Student: Which surface of the target does this nanobody cover? The target is a bacterial HypC/HybG/HupF family hydrogenase formation chaperone.

Target: MCLAIPGKVLETHLDHEMRMAKVEFGGIIKRICLEYVPEAKIGDYVLVHVGFALAIVDEEEAKRIYEMLESMGGLEELNDPPESERPPTQTLWRRVEPSEAVSLP

Starting nanobody, numbered sequentially: QVQLVESGGGVVQAGGSLRLSCAASGSTSGIFQMAWYRQAPGNVRRLVAAINILSGRINYEDSVRGRFTISRDNAENTVSLQMNSLKPEDTAIYYCNVARIDLVRNVVSSSWGQGTQVTVSS

The two are predicted to dock like this:
């Protein structure tokens, strides 16, 4: 099972009309797409998977999940350099018909 | 592979109501959001309403808040949009959208319905 990693939203910005955030995970900062959590604000905690925030969680839940992942060695993907990658520029509008998406015929 | 089937569109007079429905089938594991978007002629497709399944949060476009209600049936993977107090500016093609975590391919993806026309006449 691929686990979502909780992090704190430090700042947000628009990139090609897509809301992006810098999200902190235990001192490591990554750029995360907020497309699926449009209500997210600075200071919120979000569950992150493959560069996307999936949901907002409260601080207590975020801390509990992070500590669990840390104890299991489940934070290894955070070792990539912070800010070394441009954020995903893909949005719902540009993901029609990638190989991983299916639309009705 | 998620297939989406929309229904419930049509022509209605201003002040009237419509209920849209969208059923998801196929590879439905990992769905974390179900939503409705709309696209008026000459405009980009924009979010109307979304339910986040992980958090339970619901979001509405400001222009529809208080008039539209999104709801979801977990057992049937169905999302509905109750549209009340319809206005001519609500005229658009309405699209069902489902966002999904695909753990096998390790991606986040979304699927779109073909759209259903809603026309609100004066």
């Amino acid at each position: 099972m691929c686990l979502a990693i909780p992090g704190k939203v430090l700042e947000t910005h628009l990139d090609h009309e897509m809301r992006m955030a810098k999200v902190e995970f235990g001192g490591i900062i990554k750029r995360i797409c907020l497309e699926y959590v449009p209500e997210a604000k600075i200071g919120d905690y979000v569950l992150v998977h493959v560069g996307f925030a999936l949901a907002i969680v409260d601080e207590e839940e975020a801390k509990r999940i992070y500590e669990m992942l840390e104890s299991m060695g489940g934070l290894e993907e955070l070792n990539d350099p912070p800010e070394s990658e441009r954020p995903p520029t893909q949005t719902l509008w540009r993901r029609v018909e990638p190989s991983e998406a299916v639309s009705l015929p | 592979q998620v297939q989406l089937v929309e229904s419930g569109g049509g022509v209605v007079q201003a002040g009237g109501s419509l209920r849209l429905s969208c059923a998801a089938s196929g590879s439905t594991s990992g769905i974390f959001q179900m939503a409705w978007y709309r696209q008026a002629p000459g405009n980009v497709r924009r979010l109307v309403a979304a339910i986040n399944i992980l958090s339970g949060r619901i979001n509405y476009e400001d222009s529809v808040r208080g008039r539209f209600t999104i709801s979801r049936d977990n057992a049937e993977n169905t999302v509905s949009l109750q549209m009340n107090s319809l206005k001519p500016e609500d005229t658009a093609i309405y699209y069902c959208n489902v966002a999904r975590i695909d753990l096998v391919r390790n991606v986040v993806s979304s699927s779109w319905g073909q759209g259903t026309q809603v026309t609100v006449s004066s």

Tutor: It covers a largely hydrophobic patch of strands and loops, including the target's Tyr36, Val50, Phe52, Leu54 and Ile56, along with polar Glu39 and His49. All structures and binding outcomes here are computed, not measured.

Student: In CDR1, the binder's Phe32 packs against target Tyr36 and Leu54. Is the phenylalanine 32 to arginine mutant worse at binding?

Tutor: Yes, it is predicted to be far worse, and no reliable pose emerges. A charged side chain probably suits these hydrophobic neighbours poorly.

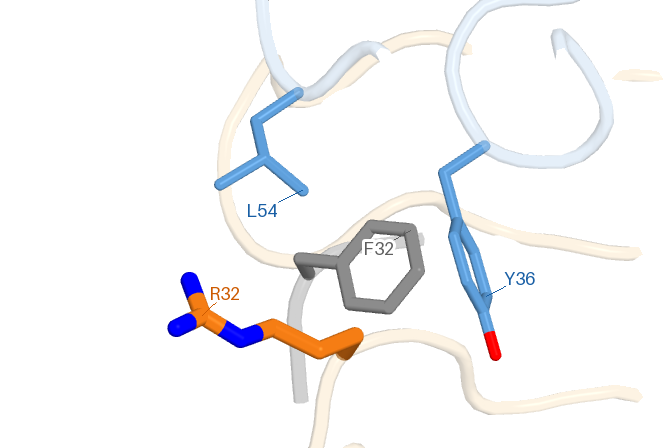
Phenylalanine 32 to arginine by target Tyr36 and Leu54, with the old side chain gray, the new orange and target residues blue. In every panel, a dashed line is a polar contact in that particular model; a bond that most other predictions lack is treated as absent in the text.

Student: CDR2's Arg57 lies against target Glu39 and Ile56. Does arginine 57 to histidine strengthen binding?

Tutor: No, predicted binding weakens, and the placement becomes uncertain. Histidine may lack the reach and charge this spot favors.

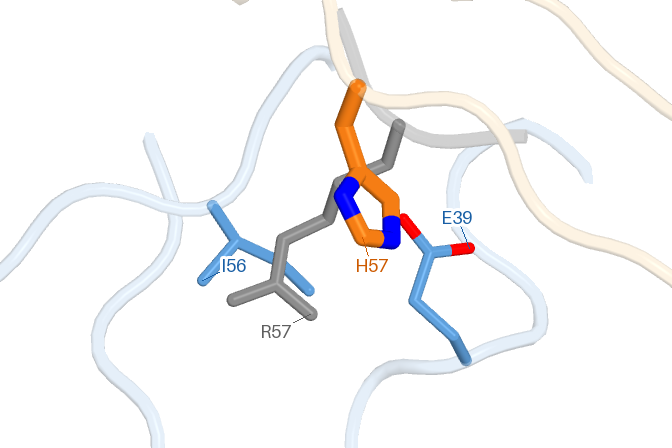
Arginine 57 to histidine by target Glu39 and Ile56.

Student: CDR3's Ala99 rests on target Tyr36. Should I prioritize alanine 99 to valine?

Tutor: No, predicted binding falls sharply, with no dependable pose. There may be no room for a branched side chain.

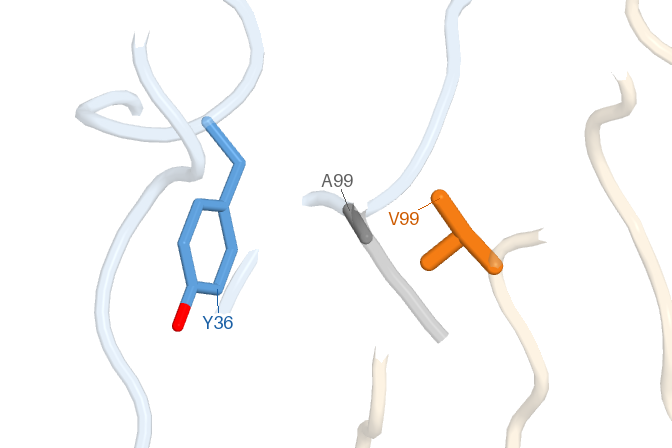
Alanine 99 to valine by target Tyr36.

Student: CDR3's Arg105 has no consistent target contact. Does arginine 105 to phenylalanine make the binder less effective?

Tutor: Yes, less effective in the prediction, and its position is unresolved. The contacts don't explain why.

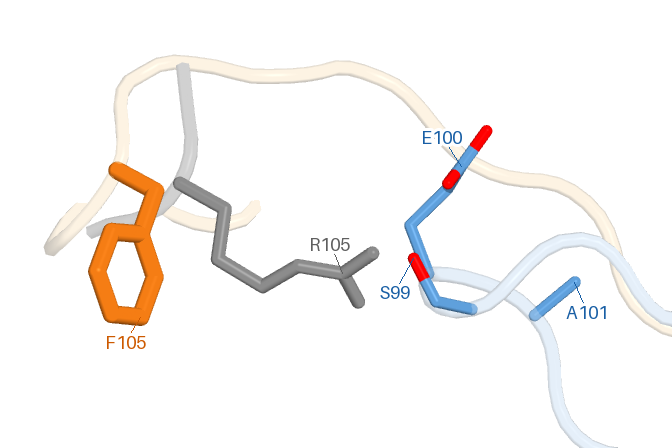
Arginine 105 to phenylalanine, overlaid on the baseline pose, by target Ser99, Glu100 and Ala101.

Student: CDR2's Asn59 hydrogen-bonds to target Glu39. Would asparagine 59 to tyrosine gain or lose affinity?

Tutor: A large gain is predicted, making this the baseline. The binder shifts, and both Tyr59 and framework Leu47 pack on target Pro38. Covering proline's nonpolar ring apparently outweighs the lost hydrogen bond.

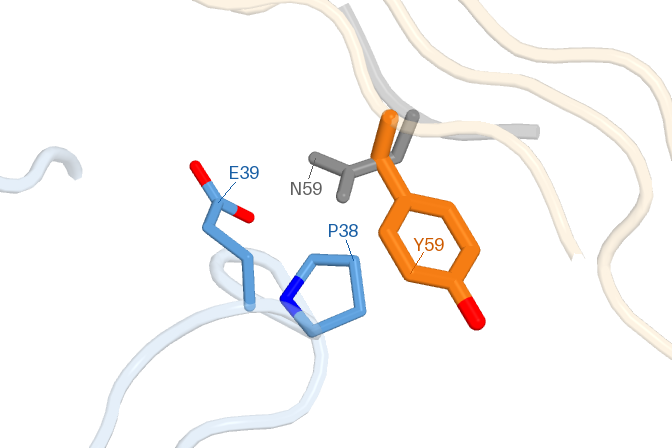
Asparagine 59 to tyrosine by target Pro38 and Glu39.

Student: CDR3's Leu103 now only grazes target Met1 and His49. Is leucine 103 to tyrosine worse than the baseline?

Tutor: No, it is predicted to bind better and is carried forward. Tyr103 just brushes target Cys2, too little contact to explain the gain.

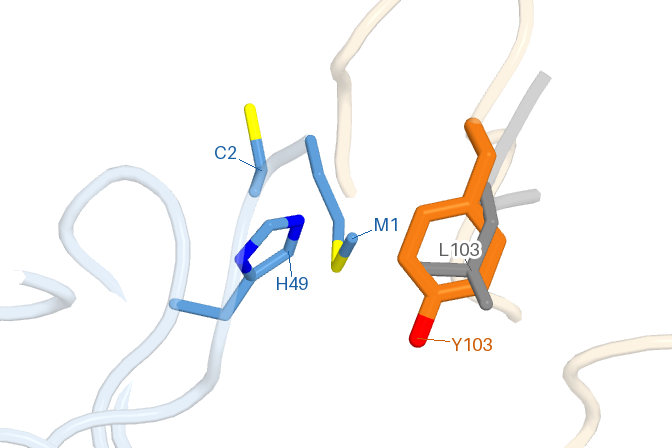
Leucine 103 to tyrosine by target Met1, Cys2 and His49.

Student: Back to the binder's Phe32, against target Tyr36 and Leu54. Does phenylalanine 32 to alanine bind more strongly?

Tutor: No, far more weakly in the model, without a trustworthy pose. Since arginine also loses, the site seems to need hydrophobic bulk.

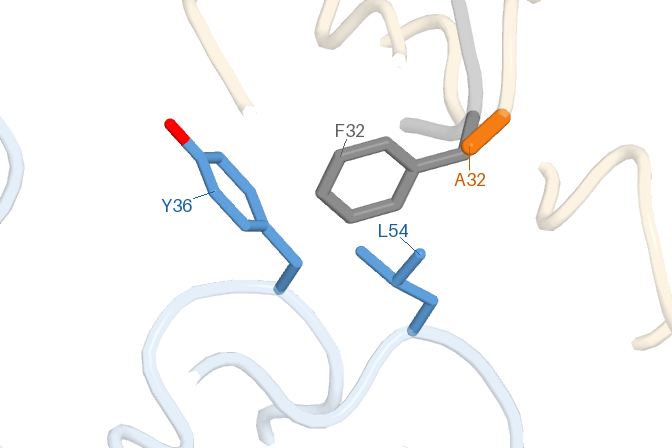
Phenylalanine 32 to alanine by target Tyr36 and Leu54.

Student: CDR3's Ser110 lightly touches target Tyr36. Is serine 110 to phenylalanine a priority?

Tutor: No, predicted binding drops steeply, and no clear pose forms. The ring may crowd the packing around Tyr36.

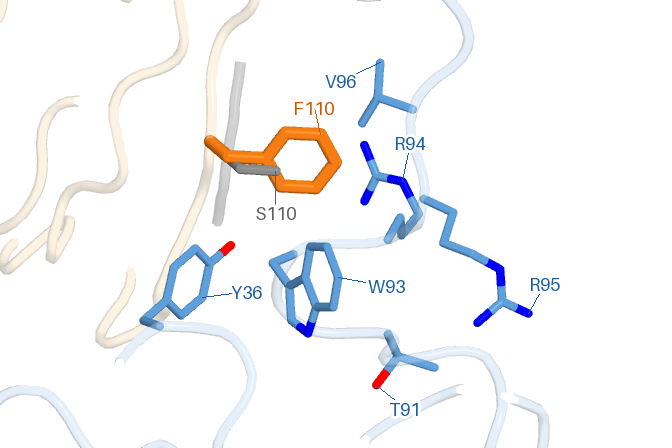
Serine 110 to phenylalanine by target Tyr36, Trp93 and Arg95.

Student: The binder's Leu54, in CDR2, packs on the target's own Leu54 and Ala55. Does leucine 54 to phenylalanine reduce effectiveness?

Tutor: Yes, modelled binding is weaker. The ring keeps both partners but the binder moves, suggesting an awkward fit.

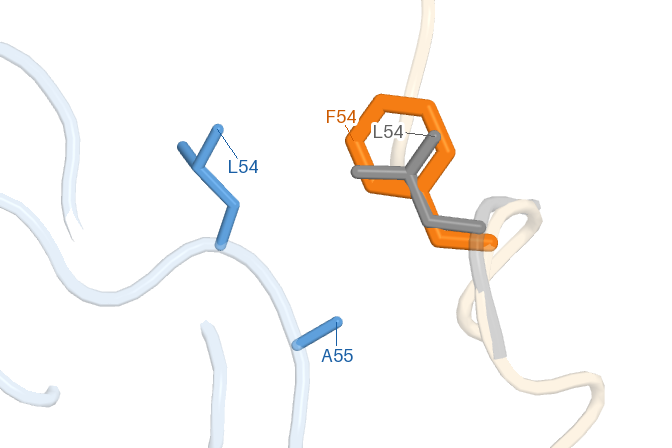
Leucine 54 to phenylalanine by target Leu54 and Ala55.

Student: CDR3's Val107 sits against target Ser103. How would you assess affinity for valine 107 to histidine?

Tutor: Predicted affinity holds, so the baseline stays. In a shifted pose, His107 meets target Thr89 and the binder's Tyr103 packs on target Cys2. These contacts seem to be an even trade.

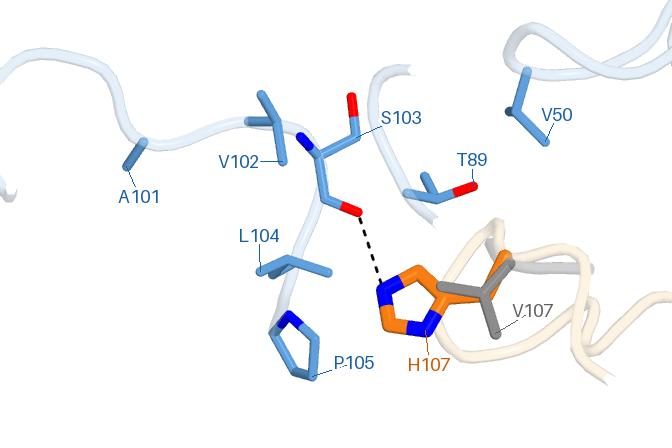
Valine 107 to histidine by target Thr89 and Ser103.

Student: With the binder's Leu54 still on target Leu54 and Ala55, is leucine 54 to isoleucine worse?

Tutor: No, predicted binding improves, and this becomes the baseline. The pose adjusts while the partners stay the same. Isoleucine's branching near the backbone probably fits this strand better than leucine or a bulky ring.

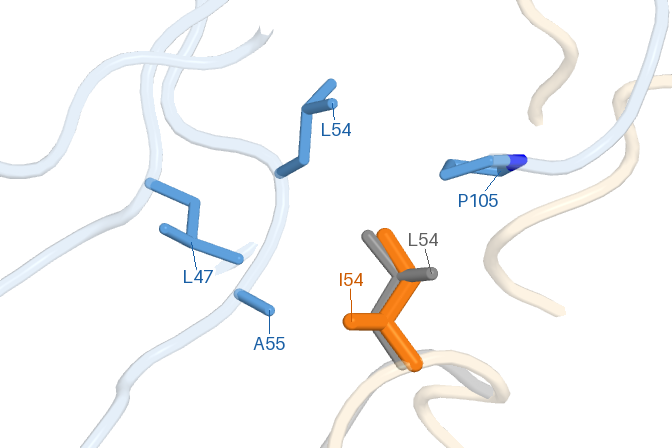
Leucine 54 to isoleucine by target Leu47, Leu54 and Ala55.

Student: The binder's Val107 now skims target Val50 and Val102. Does valine 107 to serine bind more strongly?

Tutor: No, the prediction is comparable, and valine stays. The pose shifts, with serine just reaching Val50. This position seems to contribute little.

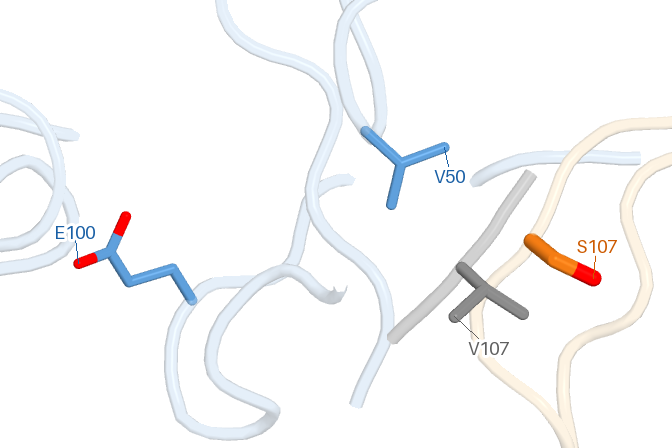
Valine 107 to serine by target Val50 and Glu100.

Student: The binder's Tyr103 brushes target Cys2. Should I prioritize tyrosine 103 to phenylalanine?

Tutor: No, expected binding falls. The pose changes, though the faint Cys2 contact remains. With leucine also behind tyrosine, the hydroxyl seems useful, but no partner for it is evident.

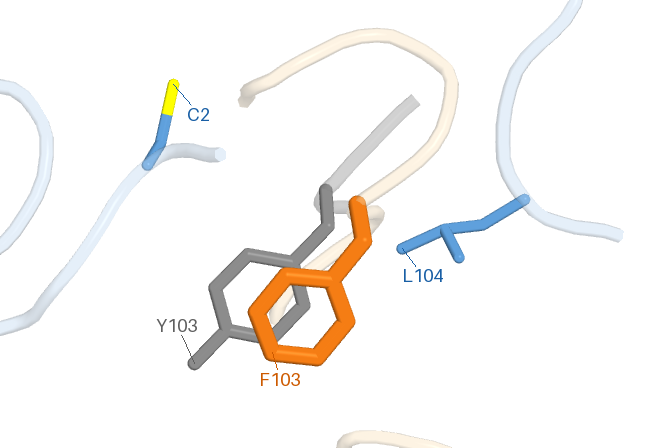
Tyrosine 103 to phenylalanine, with the baseline overlaid on the new pose, by target Cys2 and Leu104.

Student: The binder's Arg105 still lacks a steady partner. Is arginine 105 to tyrosine less effective?

Tutor: Yes, much less by prediction, with no settled pose. Both aromatics lose here, so arginine may support the loop's shape or provide useful charge.

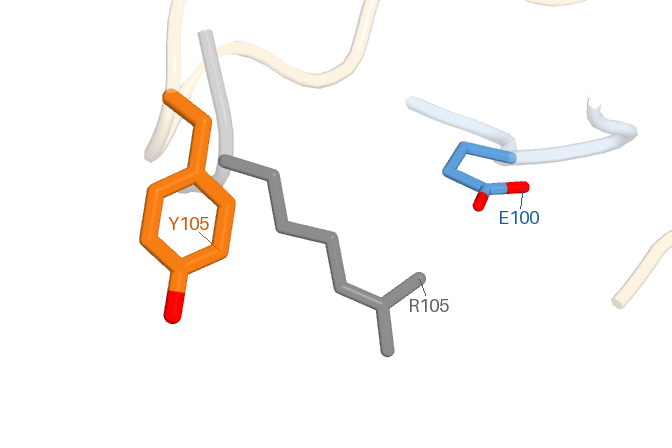
Arginine 105 to tyrosine, overlaid on the baseline pose, by target Glu100.

Student: CDR3's Asp102 also has no lasting target contact. Would aspartate 102 to leucine gain or lose affinity?

Tutor: A loss is predicted. Leucine finds no partner, the binder shifts, and its Ser110 loses the packing it has by now on target Tyr36. Aspartate may help position the loop.

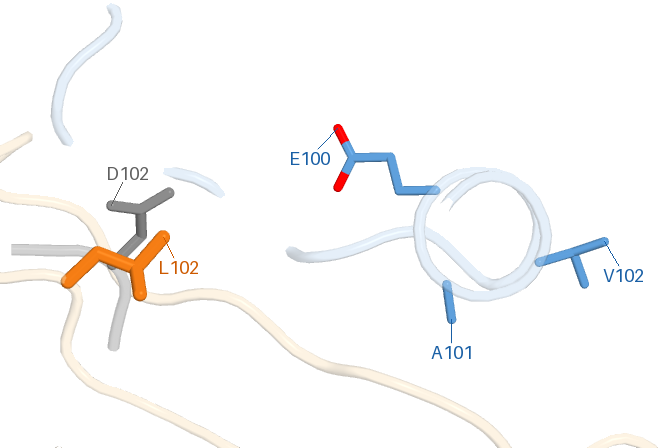
Aspartate 102 to leucine by target Glu100, Ala101 and Val102.

Student: The binder's Ala99 remains on target Tyr36. Is alanine 99 to serine worse?

Tutor: Yes, far worse in the model. Serine still meets Tyr36, but the pose moves and the binder's Gln33 and Ser110 stop packing on that residue. Even an added hydroxyl seems to disturb this snug site.

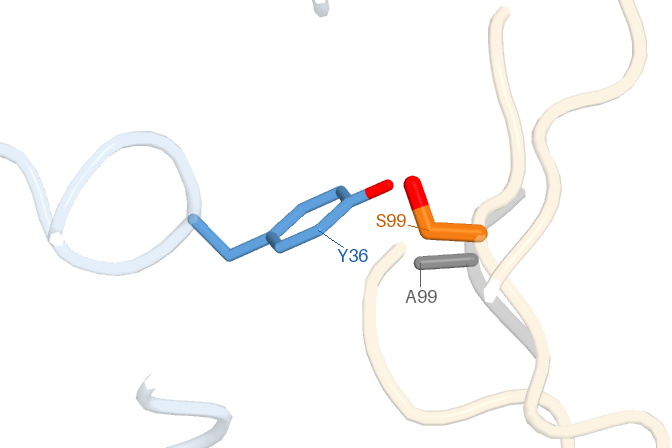
Alanine 99 to serine by target Tyr36.

Student: CDR3's Ser111 makes marginal contact with target Ser99. Does serine 111 to glycine strengthen binding?

Tutor: No, computed binding weakens. The binder shifts, leaving glycine grazing target Trp93. Extra backbone flexibility may be the cost.

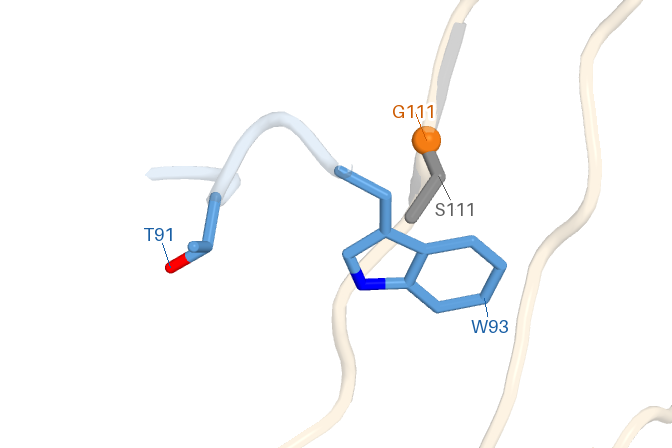
Serine 111 to glycine, with the baseline overlaid on the new pose, by target Thr91 and Trp93.

Student: Given the binder's Ala99 against target Tyr36, should I prioritize alanine 99 to leucine?

Tutor: No, predicted binding falls heavily, and no credible pose emerges. Together with valine and serine, this suggests space for just a methyl group.

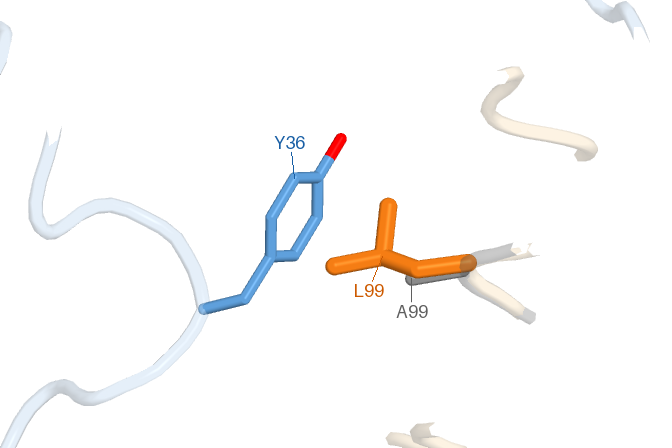
Alanine 99 to leucine, overlaid on the baseline pose, by target Tyr36.

Student: Which design comes out best overall?

Tutor: The one combining asparagine 59 to tyrosine, leucine 103 to tyrosine and leucine 54 to isoleucine. It is predicted to bind far better than the start, with a confidently modelled interface.

Final nanobody: QVQLVESGGGVVQAGGSLRLSCAASGSTSGIFQMAWYRQAPGNVRRLVAAINIISGRIYYEDSVRGRFTISRDNAENTVSLQMNSLKPEDTAIYYCNVARIDYVRNVVSSSWGQGTQVTVSS

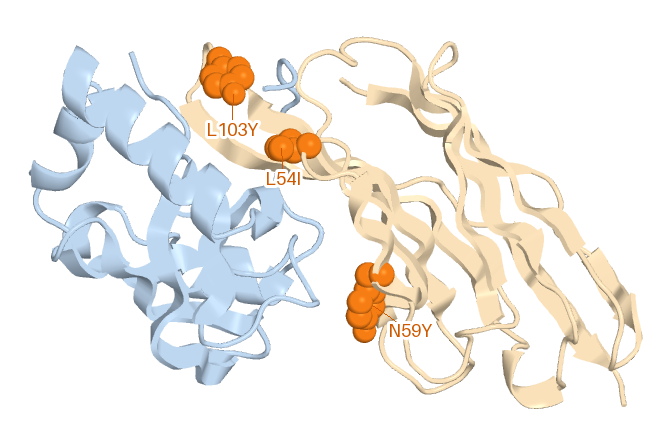
The final complex, with the target pale blue, the binder pale orange and the substituted side chains as orange spheres.

Student: What does this target want from a binder?

Tutor: The predictions favor close packing around target Tyr36, using the binder's large hydrophobic Phe32, tiny Ala99 and small Ser110. They favor Tyr59 over target Pro38, branched Ile54 on target Leu54 and Ala55, long Arg57 on target Ile56, and tyrosine at binder position 103.

The binder's Ile101 and Val108 add hydrophobic packing, while its Gln33, Asn52 and Asn106 hydrogen-bond to the target's Tyr36 backbone, Leu54 backbone and His49, respectively. No substitution tests those five.

On the binder, position 107 appears tolerant, but the predictions argue against charge or lost bulk at 32, anything larger than alanine at 99, rings at 54 or 110, and glycine at 111. They also disfavor swapping Asp102 or Arg105 for greasier side chains, even though neither steadily touches the target.